# Edits to a minibinder against a cyanobacterial DUF4864 protein

The binder covers two neighboring surfaces of a DUF4864 domain-containing protein from Cyanophyceae. One is helical and rich in aromatic and aliphatic side chains. The other is a set of strands with both hydrophobic and charged residues.

Target sequence: MLISDSDRATIRSVVEQQLQAFQKDDAAGAFAFASPGIQQQFRTAENFMHMVKIAYEAVYRPRSVLFENLATVEGIPAQPVLLLDSEGIPIRAIYLMEKQFDNSWRINGCYLVSLTA

Starting design, 71 residues: SVIDAYGGYSDEETALLILAGVKPGAAFDSEEVDEFIKENLSDEDLEEYKEAKKERKRRQRAIEREVVRLQ

In the starting model, binder helix 2 lies against target Phe42, Asn47, His50 and Met51. Binder helix 4 crosses the strands, covering target Val73, Ile94, Leu96 and Tyr111 and forming salt bridges with target Glu74. All structures and binding outcomes here are computational predictions, and none has been measured.

Every edit is to the binder. Each mutant is made from, and compared with, the best design so far, and its edits are carried forward only where stated.

## Ile18 to Met, Gln60 to Leu and Val67 to Tyr

Changing Ile18 to Met, Gln60 to Leu and Val67 to Tyr is computed to be unfavorable. Originally, Ile18 touches target Met51, Gln60 hydrogen-bonds to the backbone of target Leu112, and Val67 rests on target Arg92 and Ile94. The mutant cannot be placed reliably, so its contacts are unknown. Leucine cannot form a side-chain hydrogen bond, and tyrosine may crowd the strands.

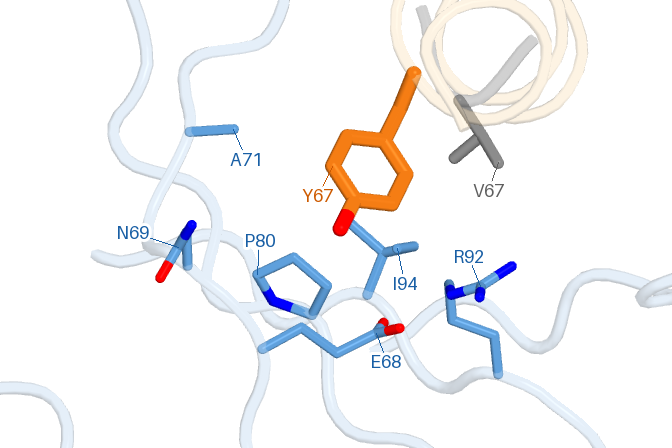
Val67 to Tyr near target Arg92 and Ile94, with the old side chain gray, the new one orange and target residues blue. In every panel, a dashed line is a polar contact in that particular model; the description keeps to bonds found in a majority of the models.

## Ala62 to Met, Ile63 to Arg and Leu70 to Ile

Together, Ala62 to Met, Ile63 to Arg and Leu70 to Ile are computed to be strongly unfavorable. All lie in helix 4, where Ile63 sits among target Val73, Ile94, Leu96 and Tyr111. No dependable complex emerges. Burying a charge in that hydrophobic patch is a plausible cause, although the other edits may contribute.

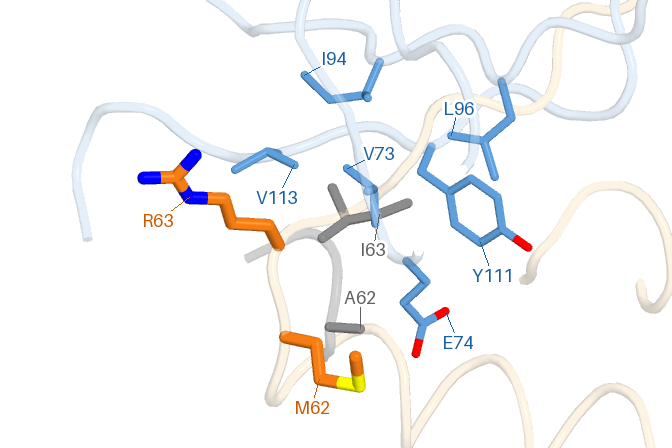
Ile63 to Arg and Ala62 to Met, overlaid on the earlier pose beside target Val73, Glu74, Ile94 and Tyr111.

## Tyr6 to Phe and Asp11 to Pro

The mutant with Tyr6 to Phe and Asp11 to Pro is computed to be neutral. The binder shifts: position 6 leaves target Ile54 for target Ile38, Phe48, Gly109 and Cys110, and Pro11 finds contacts around target Gln41. Binder Arg56 meanwhile loses its hydrogen bonds to target Tyr56 and Cys110, so gains and losses may cancel.

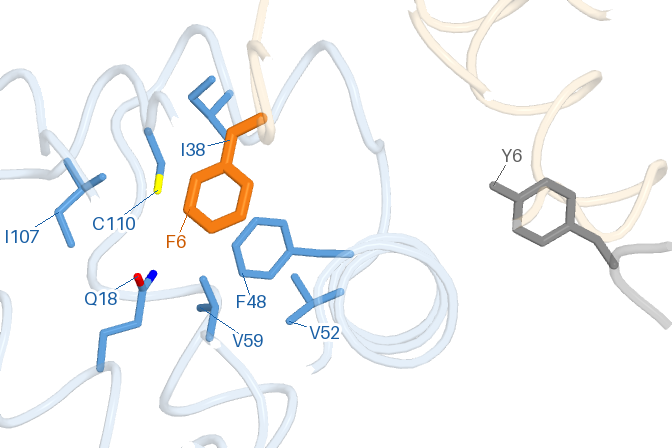
Tyr6 to Phe near target Ile38, Phe48 and Cys110, with the old binder overlaid on the new pose.

## Tyr9 to Glu and Arg59 to His

A strongly unfavorable result is computed for Tyr9 to Glu with Arg59 to His. Loop residue Tyr9 originally leans on target His50, while Arg59 pairs with target Glu74 and lies along target Leu96 and Tyr111. The new arrangement is uncertain, but histidine, shorter and mostly uncharged, probably replaces arginine poorly.

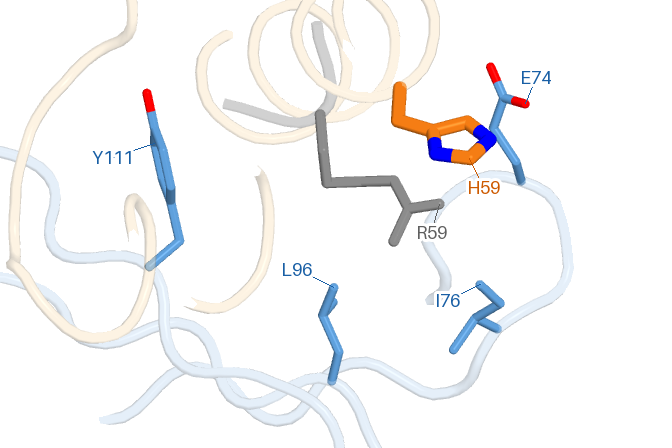
Arg59 to His beside target Glu74, Leu96 and Tyr111.

## Ile18 to His, Arg58 to Asn and Gln60 to Tyr

Ile18 to His, Arg58 to Asn and Gln60 to Tyr are jointly computed to be unfavorable. The edits make the partner of target Met51 more polar, remove a charge paired with target Glu74, and replace the amide bonded to target Leu112. Without a trustworthy model, none can be singled out.

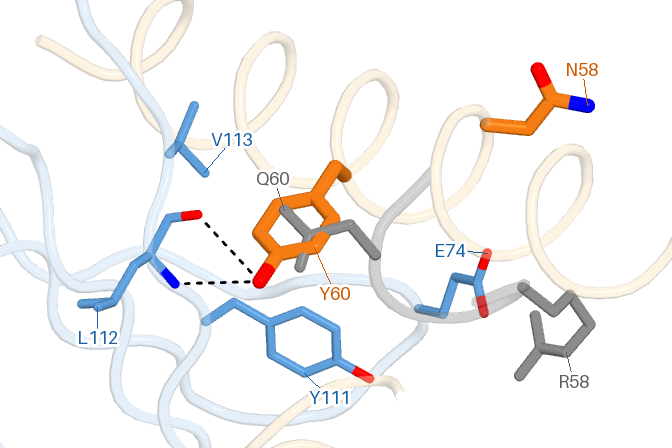
Gln60 to Tyr and Arg58 to Asn near target Glu74, Tyr111 and Leu112.

## Arg58 to Met, Val67 to Ile and Gln71 to Arg

Combining Arg58 to Met, Val67 to Ile and Gln71 to Arg is computed to be unfavorable. Methionine cannot keep the salt bridge to target Glu74, and an arginine at the binder's end could repel target Arg92, which Gln71 only grazes. Both are inferences, since the mutant's placement is unresolved.

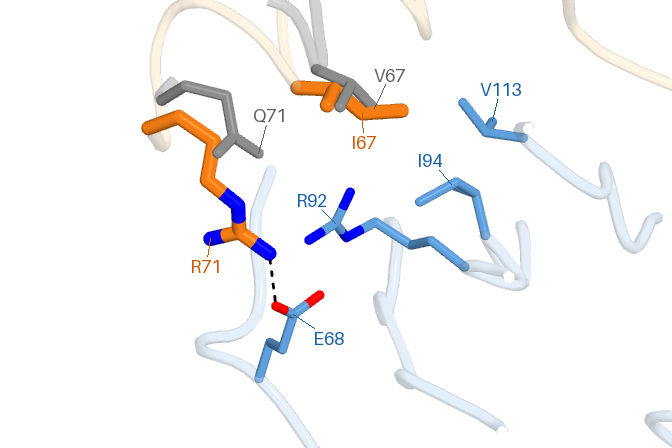
Val67 to Ile and Gln71 to Arg near target Glu68, Arg92 and Ile94.

## Arg59 to Ile and Glu66 to His

The pair Arg59 to Ile and Glu66 to His is computed to be unfavorable. Beforehand, Arg59 pairs with target Glu74 and Glu66 touches target Val73. No reliable new contacts are available, but isoleucine lacks arginine's charge and reach, which may explain the decline.

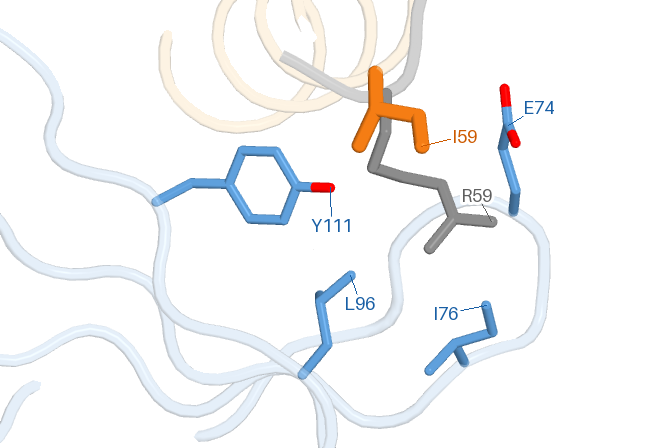
Arg59 to Ile beside target Glu74, Ile76, Leu96 and Tyr111.

## Val22 to Ser, Arg58 to Tyr and Gln71 to Arg

With Val22 to Ser, Arg58 to Tyr and Gln71 to Arg, the outcome is computed to be strongly unfavorable. Val22 in helix 2 originally covers target Phe42 and Met51, a nonpolar surface ill suited to serine. Losing that cover along with a salt bridge to target Glu74 may be responsible, though the complex is too uncertain to confirm it.

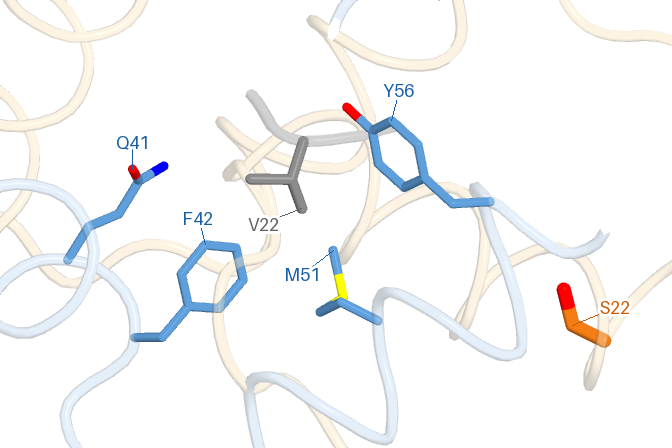
Val22 to Ser, overlaid on the earlier pose near target Phe42 and Met51.

## Thr14 to His and Arg56 to Phe

Changing Thr14 to His and Arg56 to Phe is computed to be unfavorable. Thr14 originally touches target His50, and Arg56 hydrogen-bonds to target Tyr56 and the backbone of target Cys110. A phenyl ring cannot supply those bonds, a possible cost in a mutant that has no well-defined placement.

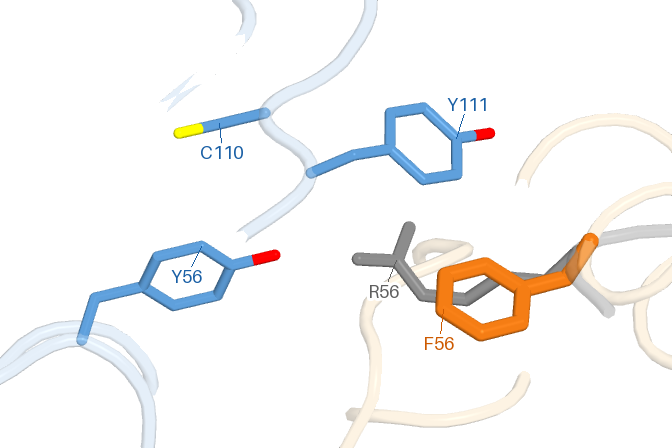
Arg56 to Phe beside target Tyr56, Cys110 and Tyr111.

## Ala5 to Asp, Pro24 to Tyr and Leu70 to Gln

Together, Ala5 to Asp, Pro24 to Tyr and Leu70 to Gln are computed to be strongly favorable, and all three are carried forward. Pro24, in helix 2, only brushes target Ala55. With the binder shifted, Tyr24 enters a pocket between the helices and strands, lined by target Ile38, Phe42, Phe48, Met51, Tyr56, Ile107, Gly109 and Cys110. Its backbone also hydrogen-bonds to that of target Cys110. An aromatic ring suits this largely nonpolar lining, and replacing proline frees a backbone NH.

Gln70 adds a hydrogen bond to the backbone of target Thr72, Asp5 has no persistent contact, and binder Arg56 loses its hydrogen bonds to the target. Filling the pocket is the likeliest source of the gain, but the edits are not tested separately.

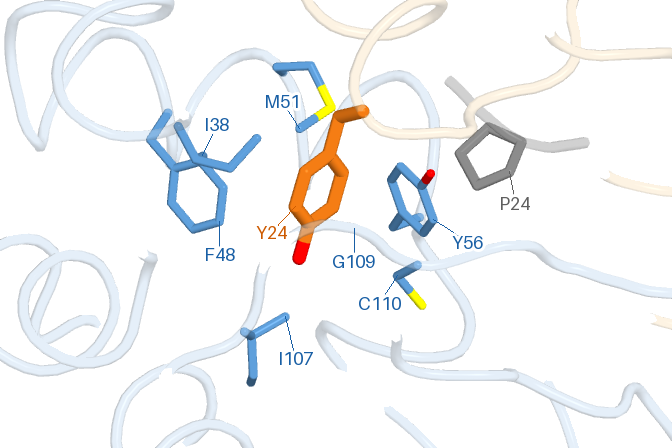
Pro24 to Tyr among target Ile38, Phe48, Met51, Tyr56 and Cys110, with the old binder overlaid on the new pose.

## Leu17 to Met and Gln71 to Asp

Little change is computed for Leu17 to Met with Gln71 to Asp. Methionine keeps leucine's contacts with target Asn47 and His50 but loses target Phe42. Asp71 gives up glutamine's contacts with target Glu68 and Asn69. These may be dispensable, or offset by gains such as a salt bridge from binder Arg58 to target Glu74.

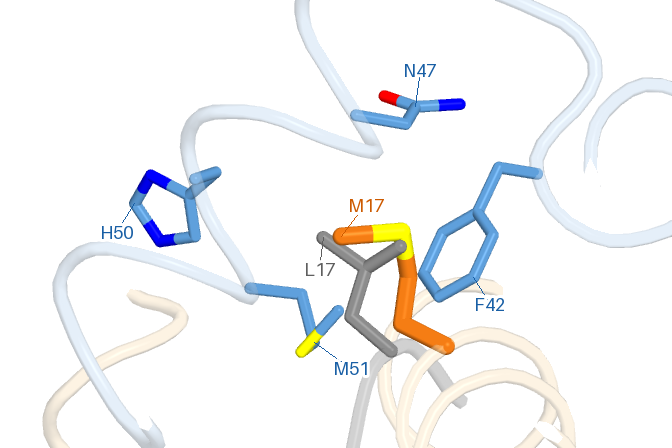
Leu17 to Met near target Phe42, Asn47 and His50.

## Tyr24 to Leu, Ile63 to Trp and Gln71 to Ser

The mutant with Tyr24 to Leu, Ile63 to Trp and Gln71 to Ser is computed to be unfavorable. Leu24 keeps the backbone bond to target Cys110 but no longer reaches target Phe48, Met51 or Ile107. Trp63 trades target Leu96 and Tyr111 for a patch around target Pro80, and Ser71 makes no lasting contact. An underfilled pocket, excess bulk on helix 4, or both could account for the loss.

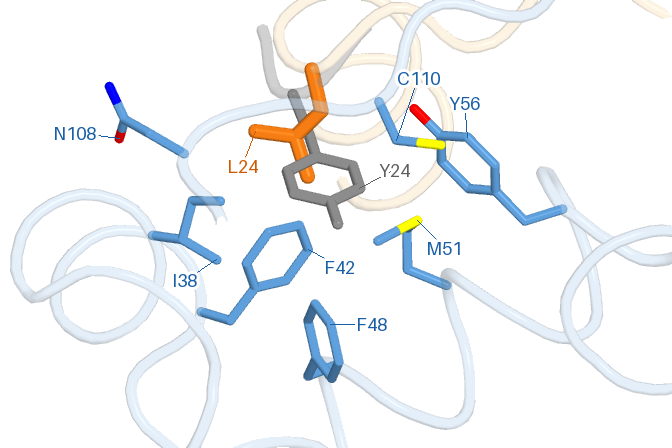
Tyr24 to Leu among target Ile38, Phe42, Phe48, Tyr56 and Cys110.

## Tyr6 to Phe and Gly21 to Ala

The pair Tyr6 to Phe and Gly21 to Ala is computed to be favorable, and this mutant becomes the best design so far. In helix 1, position 6 stays on target His50 and exchanges target Lys53 for Ile54, a good match for a less polar ring. Ala21 rests on target Met51, which glycine scarcely reaches, and may also steady helix 2. Either edit could supply the gain.

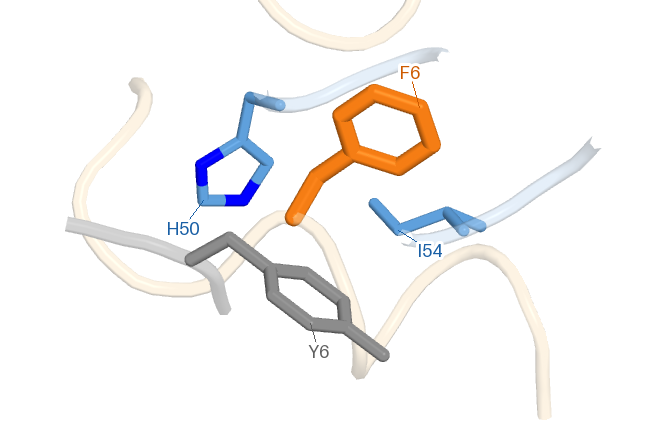
Tyr6 to Phe beside target His50 and Ile54, with the old binder overlaid on the new pose.

## Gln60 to Tyr and Ala62 to Asn

Gln60 to Tyr and Ala62 to Asn are computed to be neutral in combination. Tyr60 stays on target Tyr111 and adds target Val113, but forfeits the hydrogen bond to target Leu112. Asn62 gains one to target Glu74, which alanine only touches, so the exchange appears roughly even.

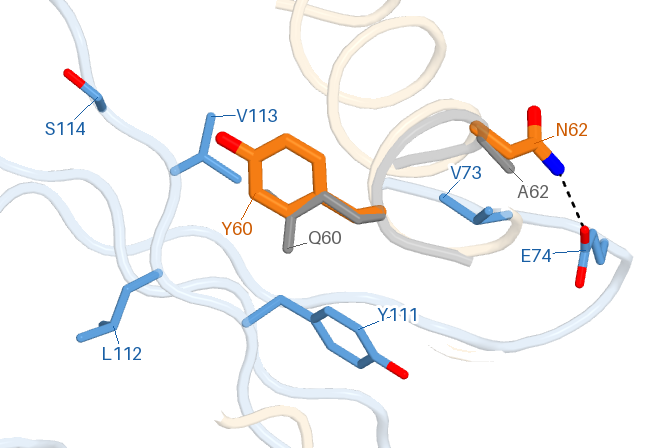
Gln60 to Tyr and Ala62 to Asn near target Glu74, Tyr111 and Val113.

## Asp5 to Ala, Tyr24 to Pro and Gln70 to Leu

Reverting Asp5 to Ala, Tyr24 to Pro and Gln70 to Leu is computed to be strongly unfavorable. The reversal removes the ring from the pocket and the amide bonded to target Thr72, and the binder can no longer be positioned with confidence. The trio evidently still matters with binder Phe6 and Ala21 present.

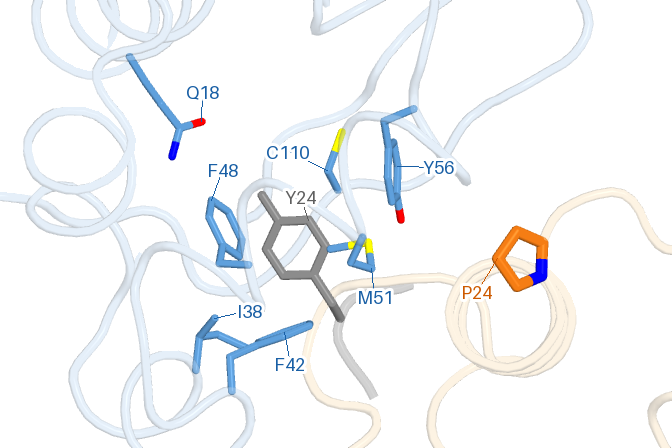
Tyr24 to Pro, overlaid on the earlier pose among target Ile38, Phe42, Phe48 and Cys110.

## Lys23 to Ala and Tyr24 to Phe

Essentially no change is computed for Lys23 to Ala with Tyr24 to Phe. Phenylalanine reproduces tyrosine's pocket contacts and backbone bond, suggesting that the hydroxyl adds little. Ala23 loses lysine's hydrogen bond to target Gln41 at no evident cost.

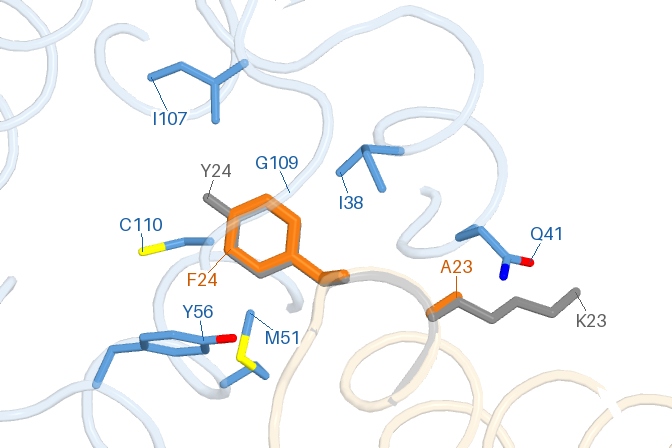
Tyr24 to Phe and Lys23 to Ala near target Ile38, Gln41, Met51 and Cys110.

## Asp5 to Ser and Tyr24 to Phe

Changing Asp5 to Ser and Tyr24 to Phe is computed to be neutral. Phe24 again fills the pocket. Serine, like aspartate, touches target Ile54 and bonds to target His50 through its own backbone, which may be why the charge seems unnecessary.

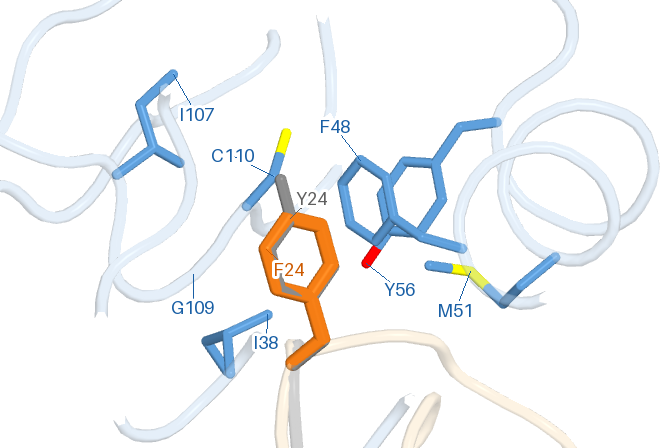
Tyr24 to Phe among target Ile38, Phe48, Tyr56 and Ile107.

## Lys23 to Ala and Val67 to Leu

With Lys23 to Ala and Val67 to Leu, computed binding is about the same. Ala23 again drops the bond to target Gln41. Position 67 stays on target Ile94 but moves from target Ala71 and Pro80 to target Arg92 and Val113. Binder Gln70 and Gln71 lose contacts, suggesting that the end of helix 4 tolerates rearrangement.

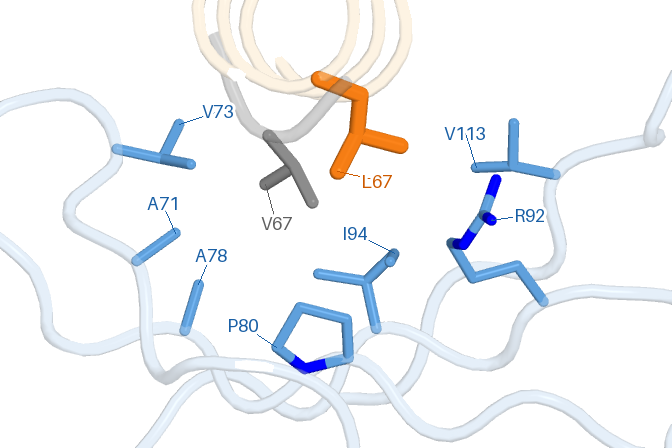
Val67 to Leu near target Ala71, Pro80, Arg92, Ile94 and Val113.

## The resulting design

The best design overall carries Ala5 to Asp, Tyr6 to Phe, Gly21 to Ala, Pro24 to Tyr and Leu70 to Gln. It is computed to be far more favorable than the start, and its interface is predicted with confidence.

Final sequence: SVIDDFGGYSDEETALLILAAVKYGAAFDSEEVDEFIKENLSDEDLEEYKEAKKERKRRQRAIEREVVRQQ

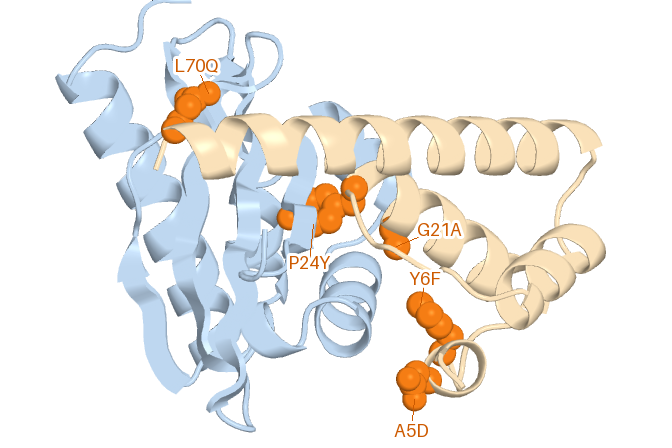
The final complex, with the target pale blue, the binder pale orange and side chains that differ from the start as orange spheres.

## What this target wants from a binder

The predictions favor an aromatic residue, tyrosine or phenylalanine, at binder position 24, filling the pocket around target Phe48 while its backbone pairs with target Cys110. On the helical surface, they favor binder Phe6 and Ala21 together, against target Ile54 and Met51 respectively.

Across the strands, the favored helix 4 keeps arginines at 58 and 59 for target Glu74 and a medium-sized aliphatic residue at 63 for target Ile94 and Tyr111. Valine or leucine serves at binder position 67, and binder positions 5, 17 and 23 also accept some substitution.

The predictions argue against proline or leucine at binder position 24, charge or great bulk at 63, and removal of the arginines facing target Glu74. Because every mutant combines edits, each of these single-position preferences remains an inference.